The surface this binder covers is one helical face of a small sulfur carrier protein, plus the loops and strand beside it. The target is the molybdopterin synthase sulfur carrier subunit from an actinomycete, and the binder is a nanobody. The structures and binding verdicts here are all computed predictions; none was measured.

Target sequence: MSEADGAAKVVFFGAAADRAGVREEKVPVRPDETLGDLWETLSERHPELLPLRATLVFAVNNEYAGPEAPVRDGDEVAVLPPVSGG

Starting nanobody: EVQLVESGGGLVRAGGSLRLSCAASLRTSDIYIGFMGWFRQDPGKEREFVAAIGWSRGSPSYPDSVKGRFTISKDNARNAVYLQMNNLKPEDTAVYYCAVLGWYRPTGELFNYWGQGTQVTVSS

Co-folded model of the target and the binder:
């Protein structure tokens, strides 16, 4: 069964990188992968992101995205911590 | 928009067991549940992750401190999550909070919605 035939590059910033212990990684994606699916995968790999989860936002190819956004081969997914004012 | 109803806390002797329950009511279709789970907090300390279960694939996650002793499960029909806590130790004493770890679909914002908490006290 070859459901995953591509990979996305996941880049972690700030506190997300600190908790993940890595600044970036490649994650296999299926043809119908969504950001919600990808987040479940990331949470399995990096369970220490769950406590700060509500402070994070995600971007796919530099556009903020929700859980139903597609994630395709070659996409870049940014995991962004909150930005303090100023 | 999300109402959490918790039960199952209480006083138990070391070595004993408790089962926590939490049911979520979603009043809108704008909320995507990514995970449901449990966190706990001692007075004067930060809230500690205890368990979470993915709502799509049902993948559980636990820190080492509870792995092998606690089991999270879900019931999709009831929008409910359960935490079976076995071999309880005095160190497990805390307020346990049910959580929905969700997304707001229209904006893509992540949010955590918390229950009111239930006290678990483990006596030696």
């Amino acid at each position: 069964m070859s459901e995953a035939d591509g990979a996305a590059k996941v880049v972690f910033f700030g506190a997300a990188a600190d908790r993940a212990g890595v600044r970036e990684e490649k994650v296999p994606v299926r043809p119908d992968e969504t950001l919600g699916d990808l987040w479940e995968t990331l949470s399995e790999r990096h369970p220490e992101l769950l406590p700060l989860r509500a402070t994070l936002v995600f971007a796919v190819n530099n556009e903020y995205a929700g859980p139903e956004a597609p994630v395709r081969d070659g996409d870049e997914v940014a995991v962004l911590p909150p930005v303090s004012g100023g | 928009e999300v109402q959490l109803v918790e039960s199952g806390g209480g006083l138990v002797r070391a070595g004993g067991s408790l089962r926590l329950s939490c049911a979520a009511s979603l009043r809108t279709s704008d909320i995507y549940i990514g995970f449901m789970g449990w966190f706990r907090q001692d007075p004067g300390k930060e809230r500690e992750f205890v368990a979470a279960i993915g709502w799509s694939r049902g993948s559980p996650s636990y820190p080492d401190s509870v792995k092998g002793r606690f089991t999270i499960s879900k019931d999709n029909a009831r929008n409910a999550v359960y935490l079976q806590m076995n071999n309880l130790k005095p160190e497990d004493t805390a307020v346990y909070y049910c959580a929905v770890l969700g997304w707001y679909r229209p904006t893509g914002e992540l949010f955590n919605y918390w229950g009111q908490g239930t006290q678990v006290t483990v006596s030696s």

Numbering runs sequentially along each chain. The target's face is rich in acids (D32, E33, D37, E40, E44, E68), with greasy or flat patches at W39, L50, P51, F58 and P67, and a lone basic residue, R53, near the middle. In the starting model, the nanobody's CDR1 and CDR2 lie over the helix around W39 to E44, while CDR3 reaches R53, F58 and the G66 to E68 loop. Each step below is compared with the parent, meaning the best design so far.

### Step 1: G102→A / F111→R

Both positions are in CDR3, and in the parent each uses its backbone to hydrogen-bond the target's R53. The pair is predicted to be neutral for binding, so the parent stays. A102 has no steady contact and R111 only grazes the target's T55. Nearby, L110 shifts from R53 to W39 and L56, while N112 loses its hydrogen bond to R53. Placing a positive arginine near the positive R53 probably offers little, but the contact changes don't settle why the total comes out even.

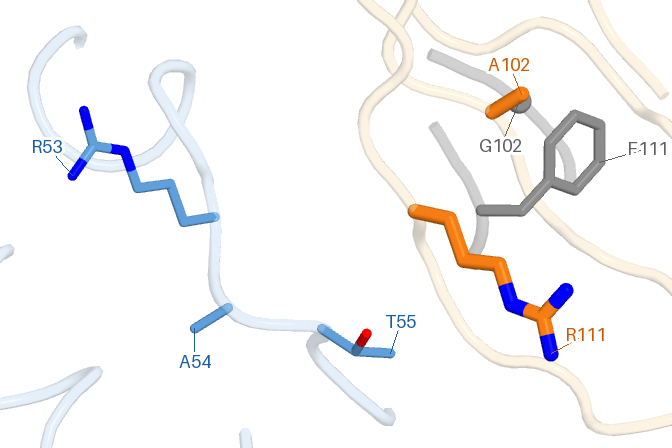
Close-up of F111→R and G102→A, old side chains gray and new ones orange, with target residues R53, A54 and T55 in blue. The close-ups each come from a single predicted structure, whose polar contacts are dashed; the text follows the consensus of the predictions, so the two can differ.

### Step 2: R105→W / G108→S

In the parent, CDR3's R105 forms a salt bridge with the target's E68, and G108 just brushes G66. This double substitution is disfavored by the calculation, and neither change is kept. The model gives no dependable placement for W105 or S108. Tryptophan has no charge to offer E68, which may explain the drop, though the two changes aren't separated here.

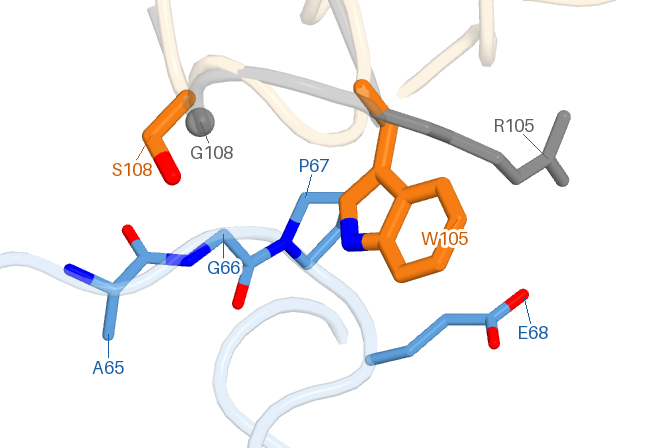
Close-up of R105→W and G108→S beside target residues A65, G66, P67 and E68.

### Step 3: L101→F

L101, in CDR3, rests against the target's R53. Swapping it for phenylalanine is predicted to bind worse, and the parent is unchanged. F101 can't be placed with confidence, so there are no new contacts to read. The larger ring may simply be too bulky for the space leucine fills.

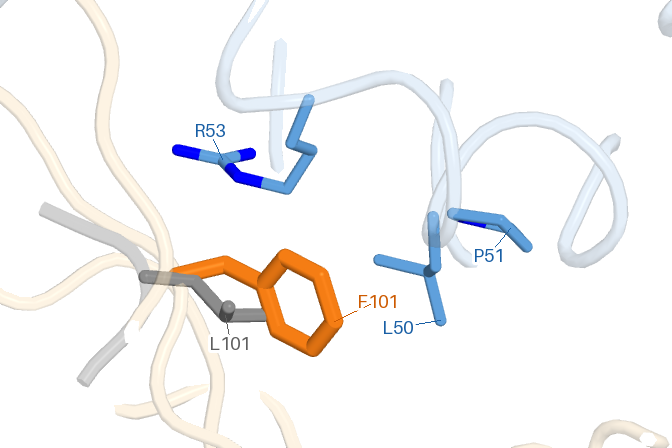
Close-up of L101→F beside target residues L50, P51 and R53.

### Step 4: F35→L

F35 is in CDR1, and its ring lies against the target's W39, E40, S43 and L50. The calculation favors leucine here, a predicted gain, and L35 is carried forward in the new parent. Oddly, L35 keeps only the contact with S43. The contacts don't explain the improvement; a smaller side chain may relieve crowding, but that is a guess.

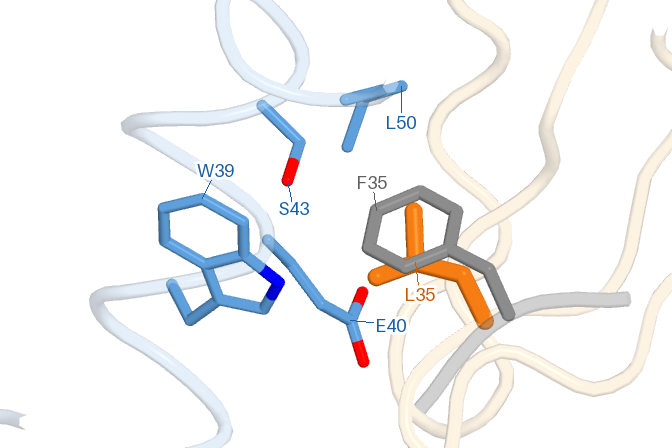
Close-up of F35→L beside target residues W39, E40, S43 and L50.

### Step 5: R57→N / F111→W

R57, in CDR2, sits among acids: it forms a salt bridge with the target's E33, lies against D37, and its backbone hydrogen-bonds E40, although the target's R30 is close by with the same charge. F111, in CDR3, holds R53 through its backbone. Together the substitutions are predicted to destabilize the complex severely, and the parent stays. Neither new residue has a trustworthy position. Neutral asparagine can't replace the salt bridge, a likely contributor, but F111→W could share the blame.

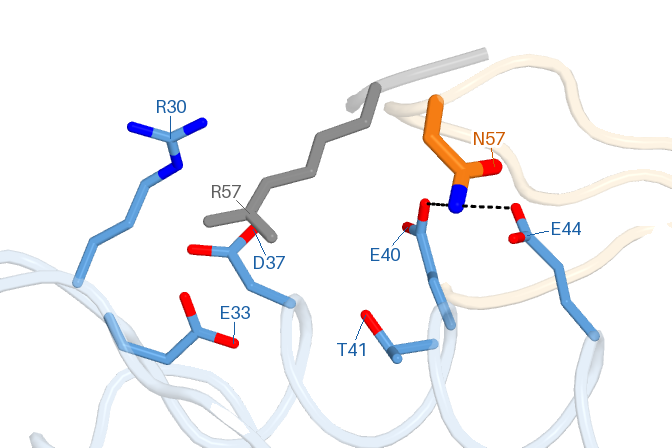
Close-up of R57→N beside target residues R30, E33, D37, E40, T41 and E44.

### Step 6: Y32→H / L110→F

Y32, in CDR1, packs against the target's P67 and E68, and CDR3's L110 covers R53 and F58. A large predicted loss follows, and both changes are dropped. The model can't settle either new side chain. Histidine's ring is smaller than tyrosine's, which could weaken the packing on P67, but this pair alone can't say which substitution does the damage.

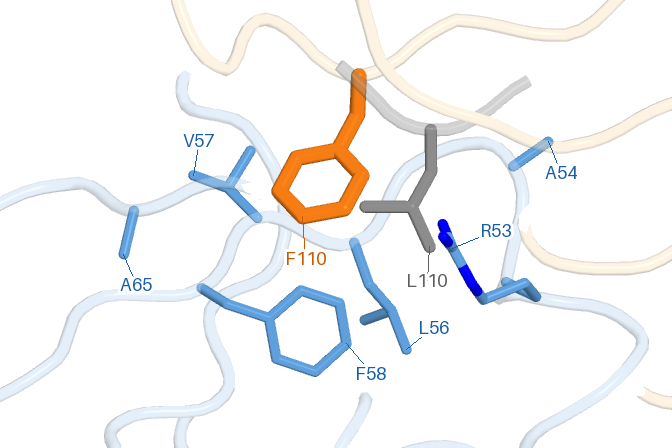
Close-up of L110→F beside target residues R53, A54, L56, V57, F58 and A65.

### Step 7: G108→N

With no side chain, CDR3's G108 makes only glancing contact with the target's A65, G66 and P67. Asparagine is predicted to leave binding essentially unchanged, so the parent keeps its glycine. N108 does pack against A65 and G66. There seems to be room for a side chain here, but a little extra contact doesn't translate into a predicted gain.

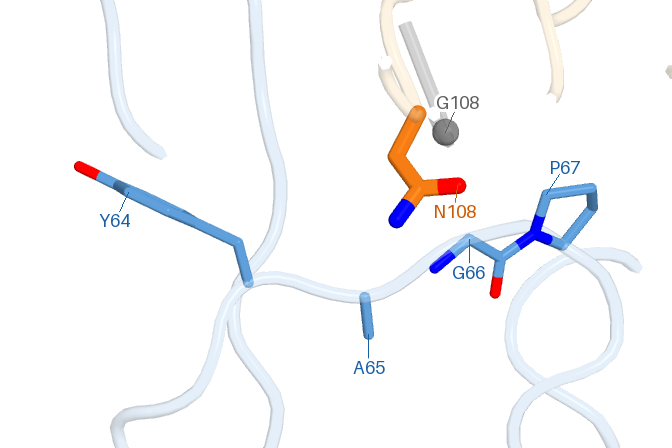
Close-up of G108→N beside target residues Y64, A65, G66 and P67.

### Step 8: S56→I / L101→E

The backbone of S56, in CDR2, hydrogen-bonds the target's E40. L101, in CDR3, packs on R53 and also bonds it through its backbone. The calculation strongly disfavors this pair, and the parent stands. No reliable pose emerges for I56 or E101. An acid facing R53 might look attractive on charge alone, yet it gives up leucine's greasy surface; with two changes made at once, the cause stays open.

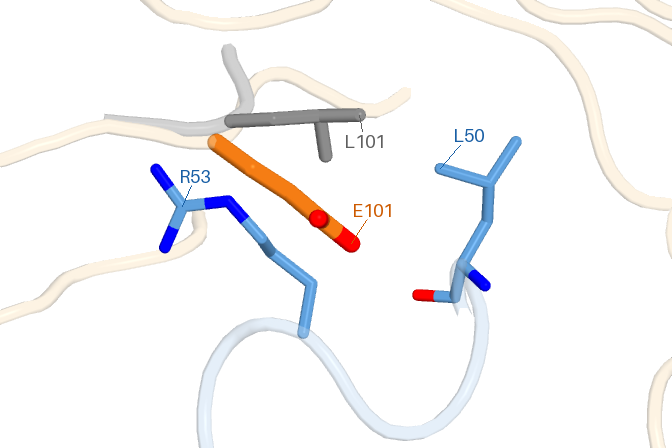
Close-up of L101→E beside target residues L50 and R53.

### Step 9: Y32→V

This substitution tests Y32 alone, again starting from its packing on the target's P67 and E68. Valine is predicted to diminish binding greatly, and Y32 remains. V32 has no confident placement. Like histidine, valine lacks tyrosine's large phenol ring, so the loss of that broad surface is a reasonable inference.

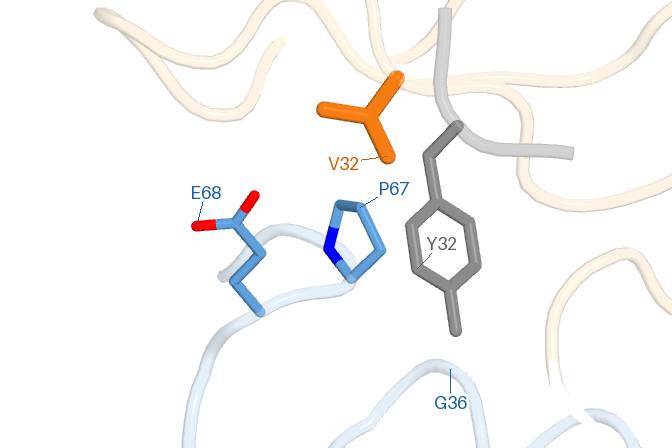
Close-up of Y32→V beside target residues G36, P67 and E68.

### Step 10: S61→K

S61, in CDR2, uses its small side chain to hydrogen-bond the target's backbone at S43 and E44. Lysine is predicted to bind worse, so serine stays. K61 still packs on S43 and E44, but those hydrogen bonds are gone, as is one from the backbone of the binder's W55 to E40. A positive charge near E44 apparently doesn't make up for them.

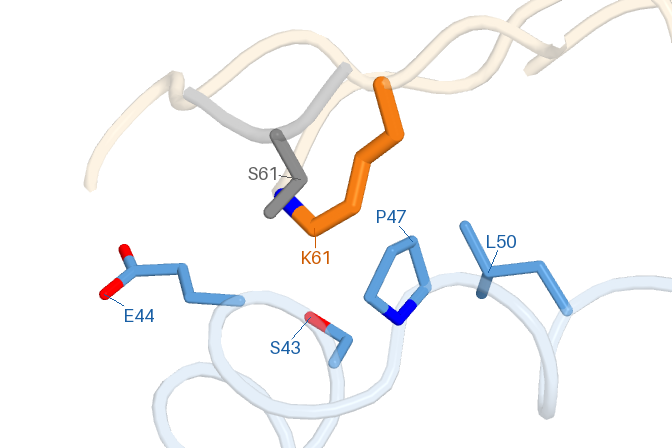
Close-up of S61→K beside target residues S43, E44, P47 and L50.

### Step 11: R57→G

Here R57 changes on its own, losing the side chain that pairs with the target's E33 and lies on D37. The model predicts a severe loss of binding, and R57 is retained. G57 isn't confidently placed. Glycine, like asparagine, carries no positive charge to meet the acids, which fits both results at this position.

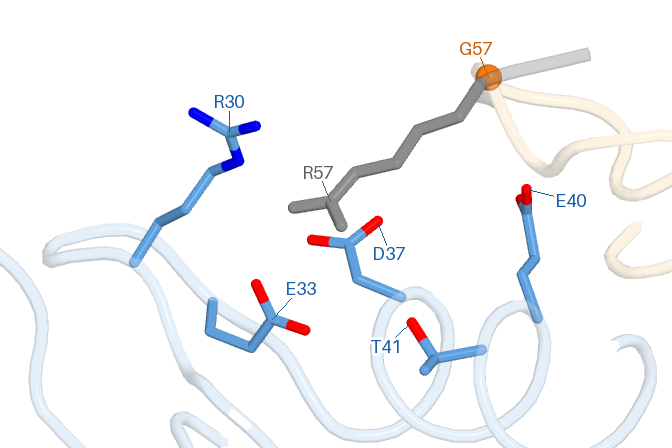
Close-up of R57→G, with the variant laid onto the earlier design's pose, beside target residues R30, E33, D37, E40 and T41.

### Step 12: G58→F / G108→Y

G58, in CDR2, barely reaches the target's E40, and G108 skims A65, G66 and P67. Substituting both is predicted to make no real difference, and the parent goes on unaltered. F58 still only grazes E40, while Y108 packs on Y64, A65 and G66. S56 gains a hydrogen bond to E40, and W103 trades G66 for G36. More contact area alone doesn't seem to be rewarded.

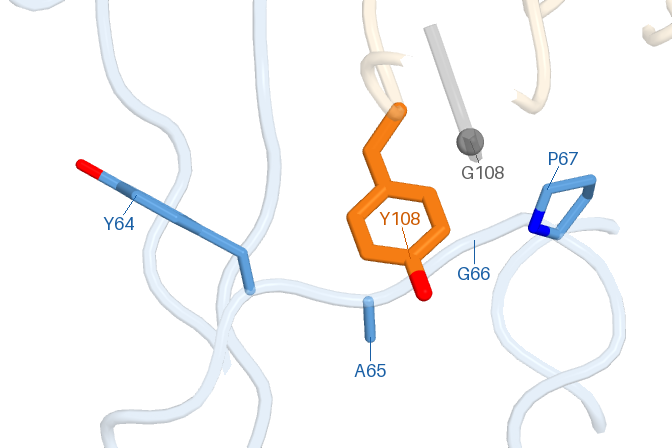
Close-up of G108→Y beside target residues Y64, A65, G66 and P67.

### Step 13: S59→R / G108→R

In the parent, CDR2's S59 has only slight contact with the target's E40 and E44, and G108 hardly touches its loop. The two arginines together are predicted to boost binding, and both are carried forward. R59 forms a salt bridge with E44, hydrogen-bonds T41 and packs on E40; R108 hydrogen-bonds the backbone of Y64 and packs on A65 and G66. R57 also gains a salt bridge with D32. Added positive charge on an acidic face is the likely theme, though the share owed to each arginine is unknown.

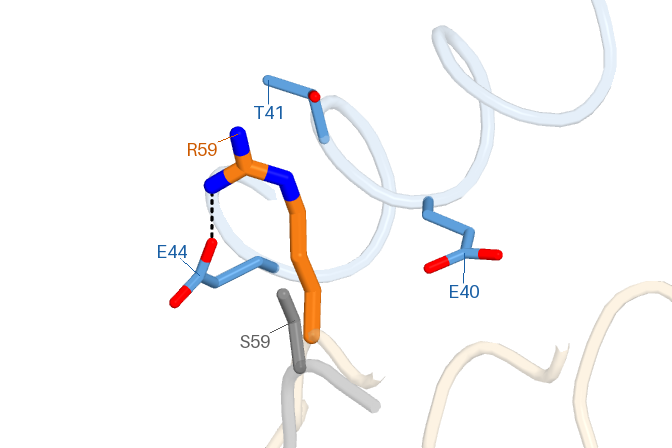
Close-up of S59→R beside target residues E40, T41 and E44.

### Step 14: Y32→H

Histidine returns at position 32, this time alone. In the current parent, Y32 packs on the target's G36 and P67. The change is predicted to destabilize the complex badly, so tyrosine stays. H32 has no dependable pose. As with valine, the missing phenol ring is the simplest explanation.

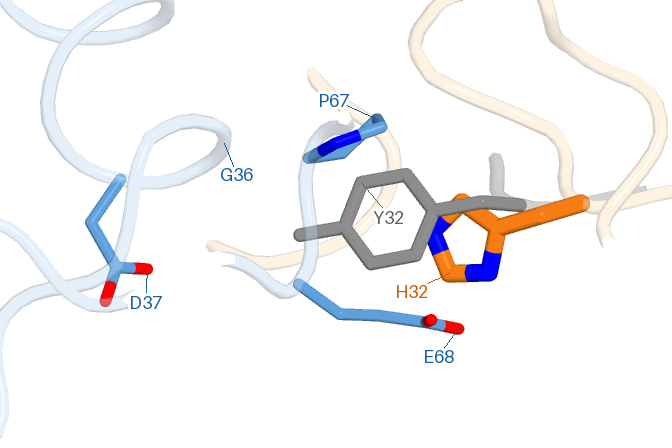
Close-up of Y32→H beside target residues G36, D37, P67 and E68.

### Step 15: L110→I

L110, in CDR3, packs on the target's R53, A54, L56 and F58. Isoleucine is predicted to bind about as well, and the parent keeps leucine. I110 holds all of those contacts except L56, while Y32 adds E68. The two side chains are alike in size and greasiness, so a near tie makes sense.

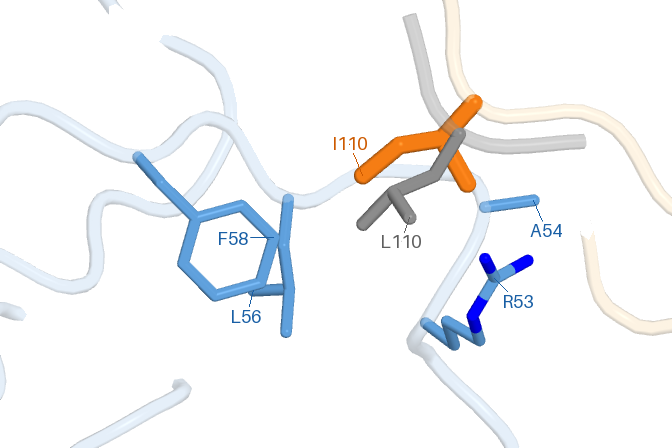
Close-up of L110→I beside target residues R53, A54, L56 and F58.

### Step 16: L110→R

The same leucine, with the same four contacts, now becomes arginine. Binding is predicted to improve, and R110 joins the parent. It still packs on the target's R53, A54 and F58, adds V57, and its side chain hydrogen-bonds the backbone of L56. That polar link, unavailable to leucine or isoleucine, may outweigh the awkwardness of sitting near the positive R53.

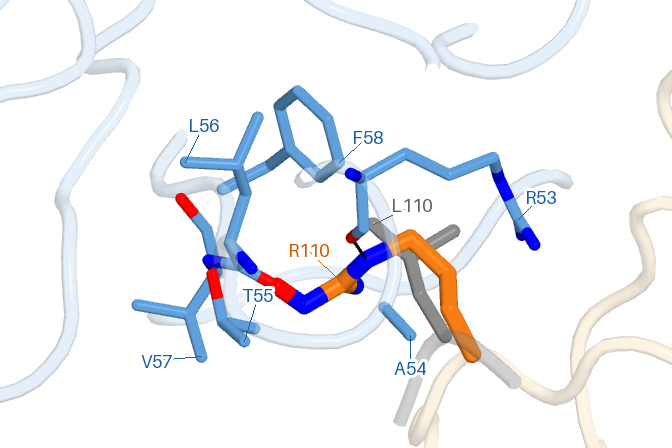
Close-up of L110→R beside target residues R53, A54, T55, L56, V57 and F58.

### Step 17: R110→T

R110 now packs on the target's R53, A54, V57 and F58 and bonds the backbone of L56. Threonine is predicted to perform on a par with it, so the parent keeps arginine. T110 touches less, only R53 and A54, but its side chain hydrogen-bonds the backbone of A54 and L56. Keeping a polar link to this strand may be what makes up for the lost packing.

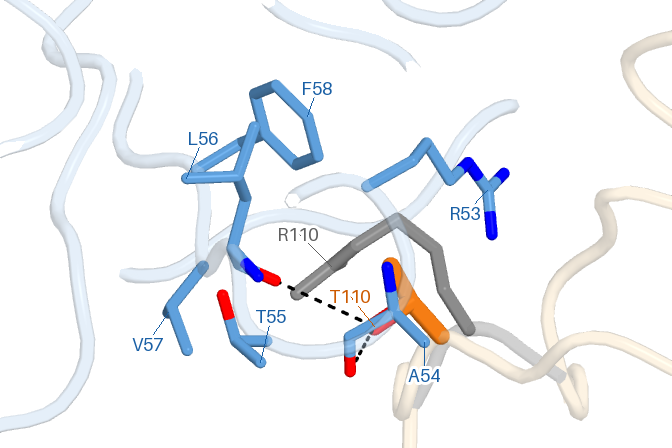
Close-up of R110→T beside target residues R53, A54, T55, L56, V57 and F58.

### The overall best

The best design is the parent from step 16, carrying F35→L, S59→R, G108→R and L110→R. It is predicted to bind far better than the starting nanobody.

Final nanobody: EVQLVESGGGLVRAGGSLRLSCAASLRTSDIYIGLMGWFRQDPGKEREFVAAIGWSRGRPSYPDSVKGRFTISKDNARNAVYLQMNNLKPEDTAVYYCAVLGWYRPTRERFNYWGQGTQVTVSS

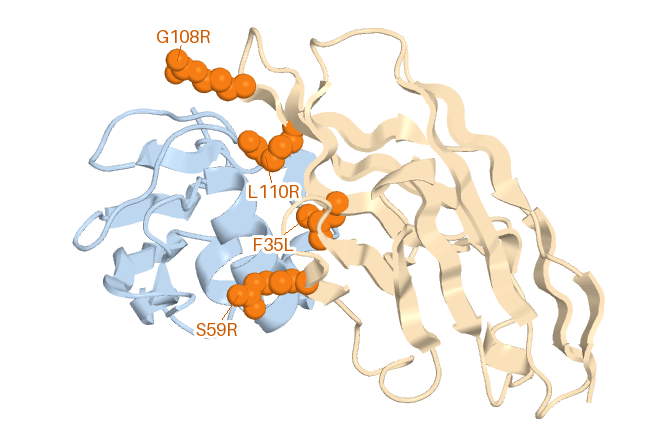
The whole final complex, target pale blue and binder pale orange, with the side chains that differ from the start as orange spheres.

### What this target wants from a binder

The predictions favor positive charge over the acidic helix. R57 is the clearest case: it meets D32, E33 and D37, and neither neutral replacement is tolerated, though one was tested alongside another change. R59 reaches E44 and R108 reaches the Y64 to G66 loop, but their gain was seen only together. Asparagine at 108 alone was neutral. Keeping R105 opposite E68 also looks prudent, on less certain evidence.

Position 32 wants tyrosine against P67; valine and histidine each fail alone. Position 101 favors leucine: phenylalanine is disfavored, and glutamate fared badly in a pair. Position 35 prefers leucine to phenylalanine, for reasons the contacts don't show. At 110, leucine and isoleucine are acceptable, but a side chain that can hydrogen-bond the strand's backbone near L56 looks better. S61 should stay small and polar.

What to avoid, then, is removing charge at 57, shrinking the ring at 32, or adding bulk at 101. Nor is charge welcome everywhere: lysine at 61 is predicted to cost binding even beside an acid.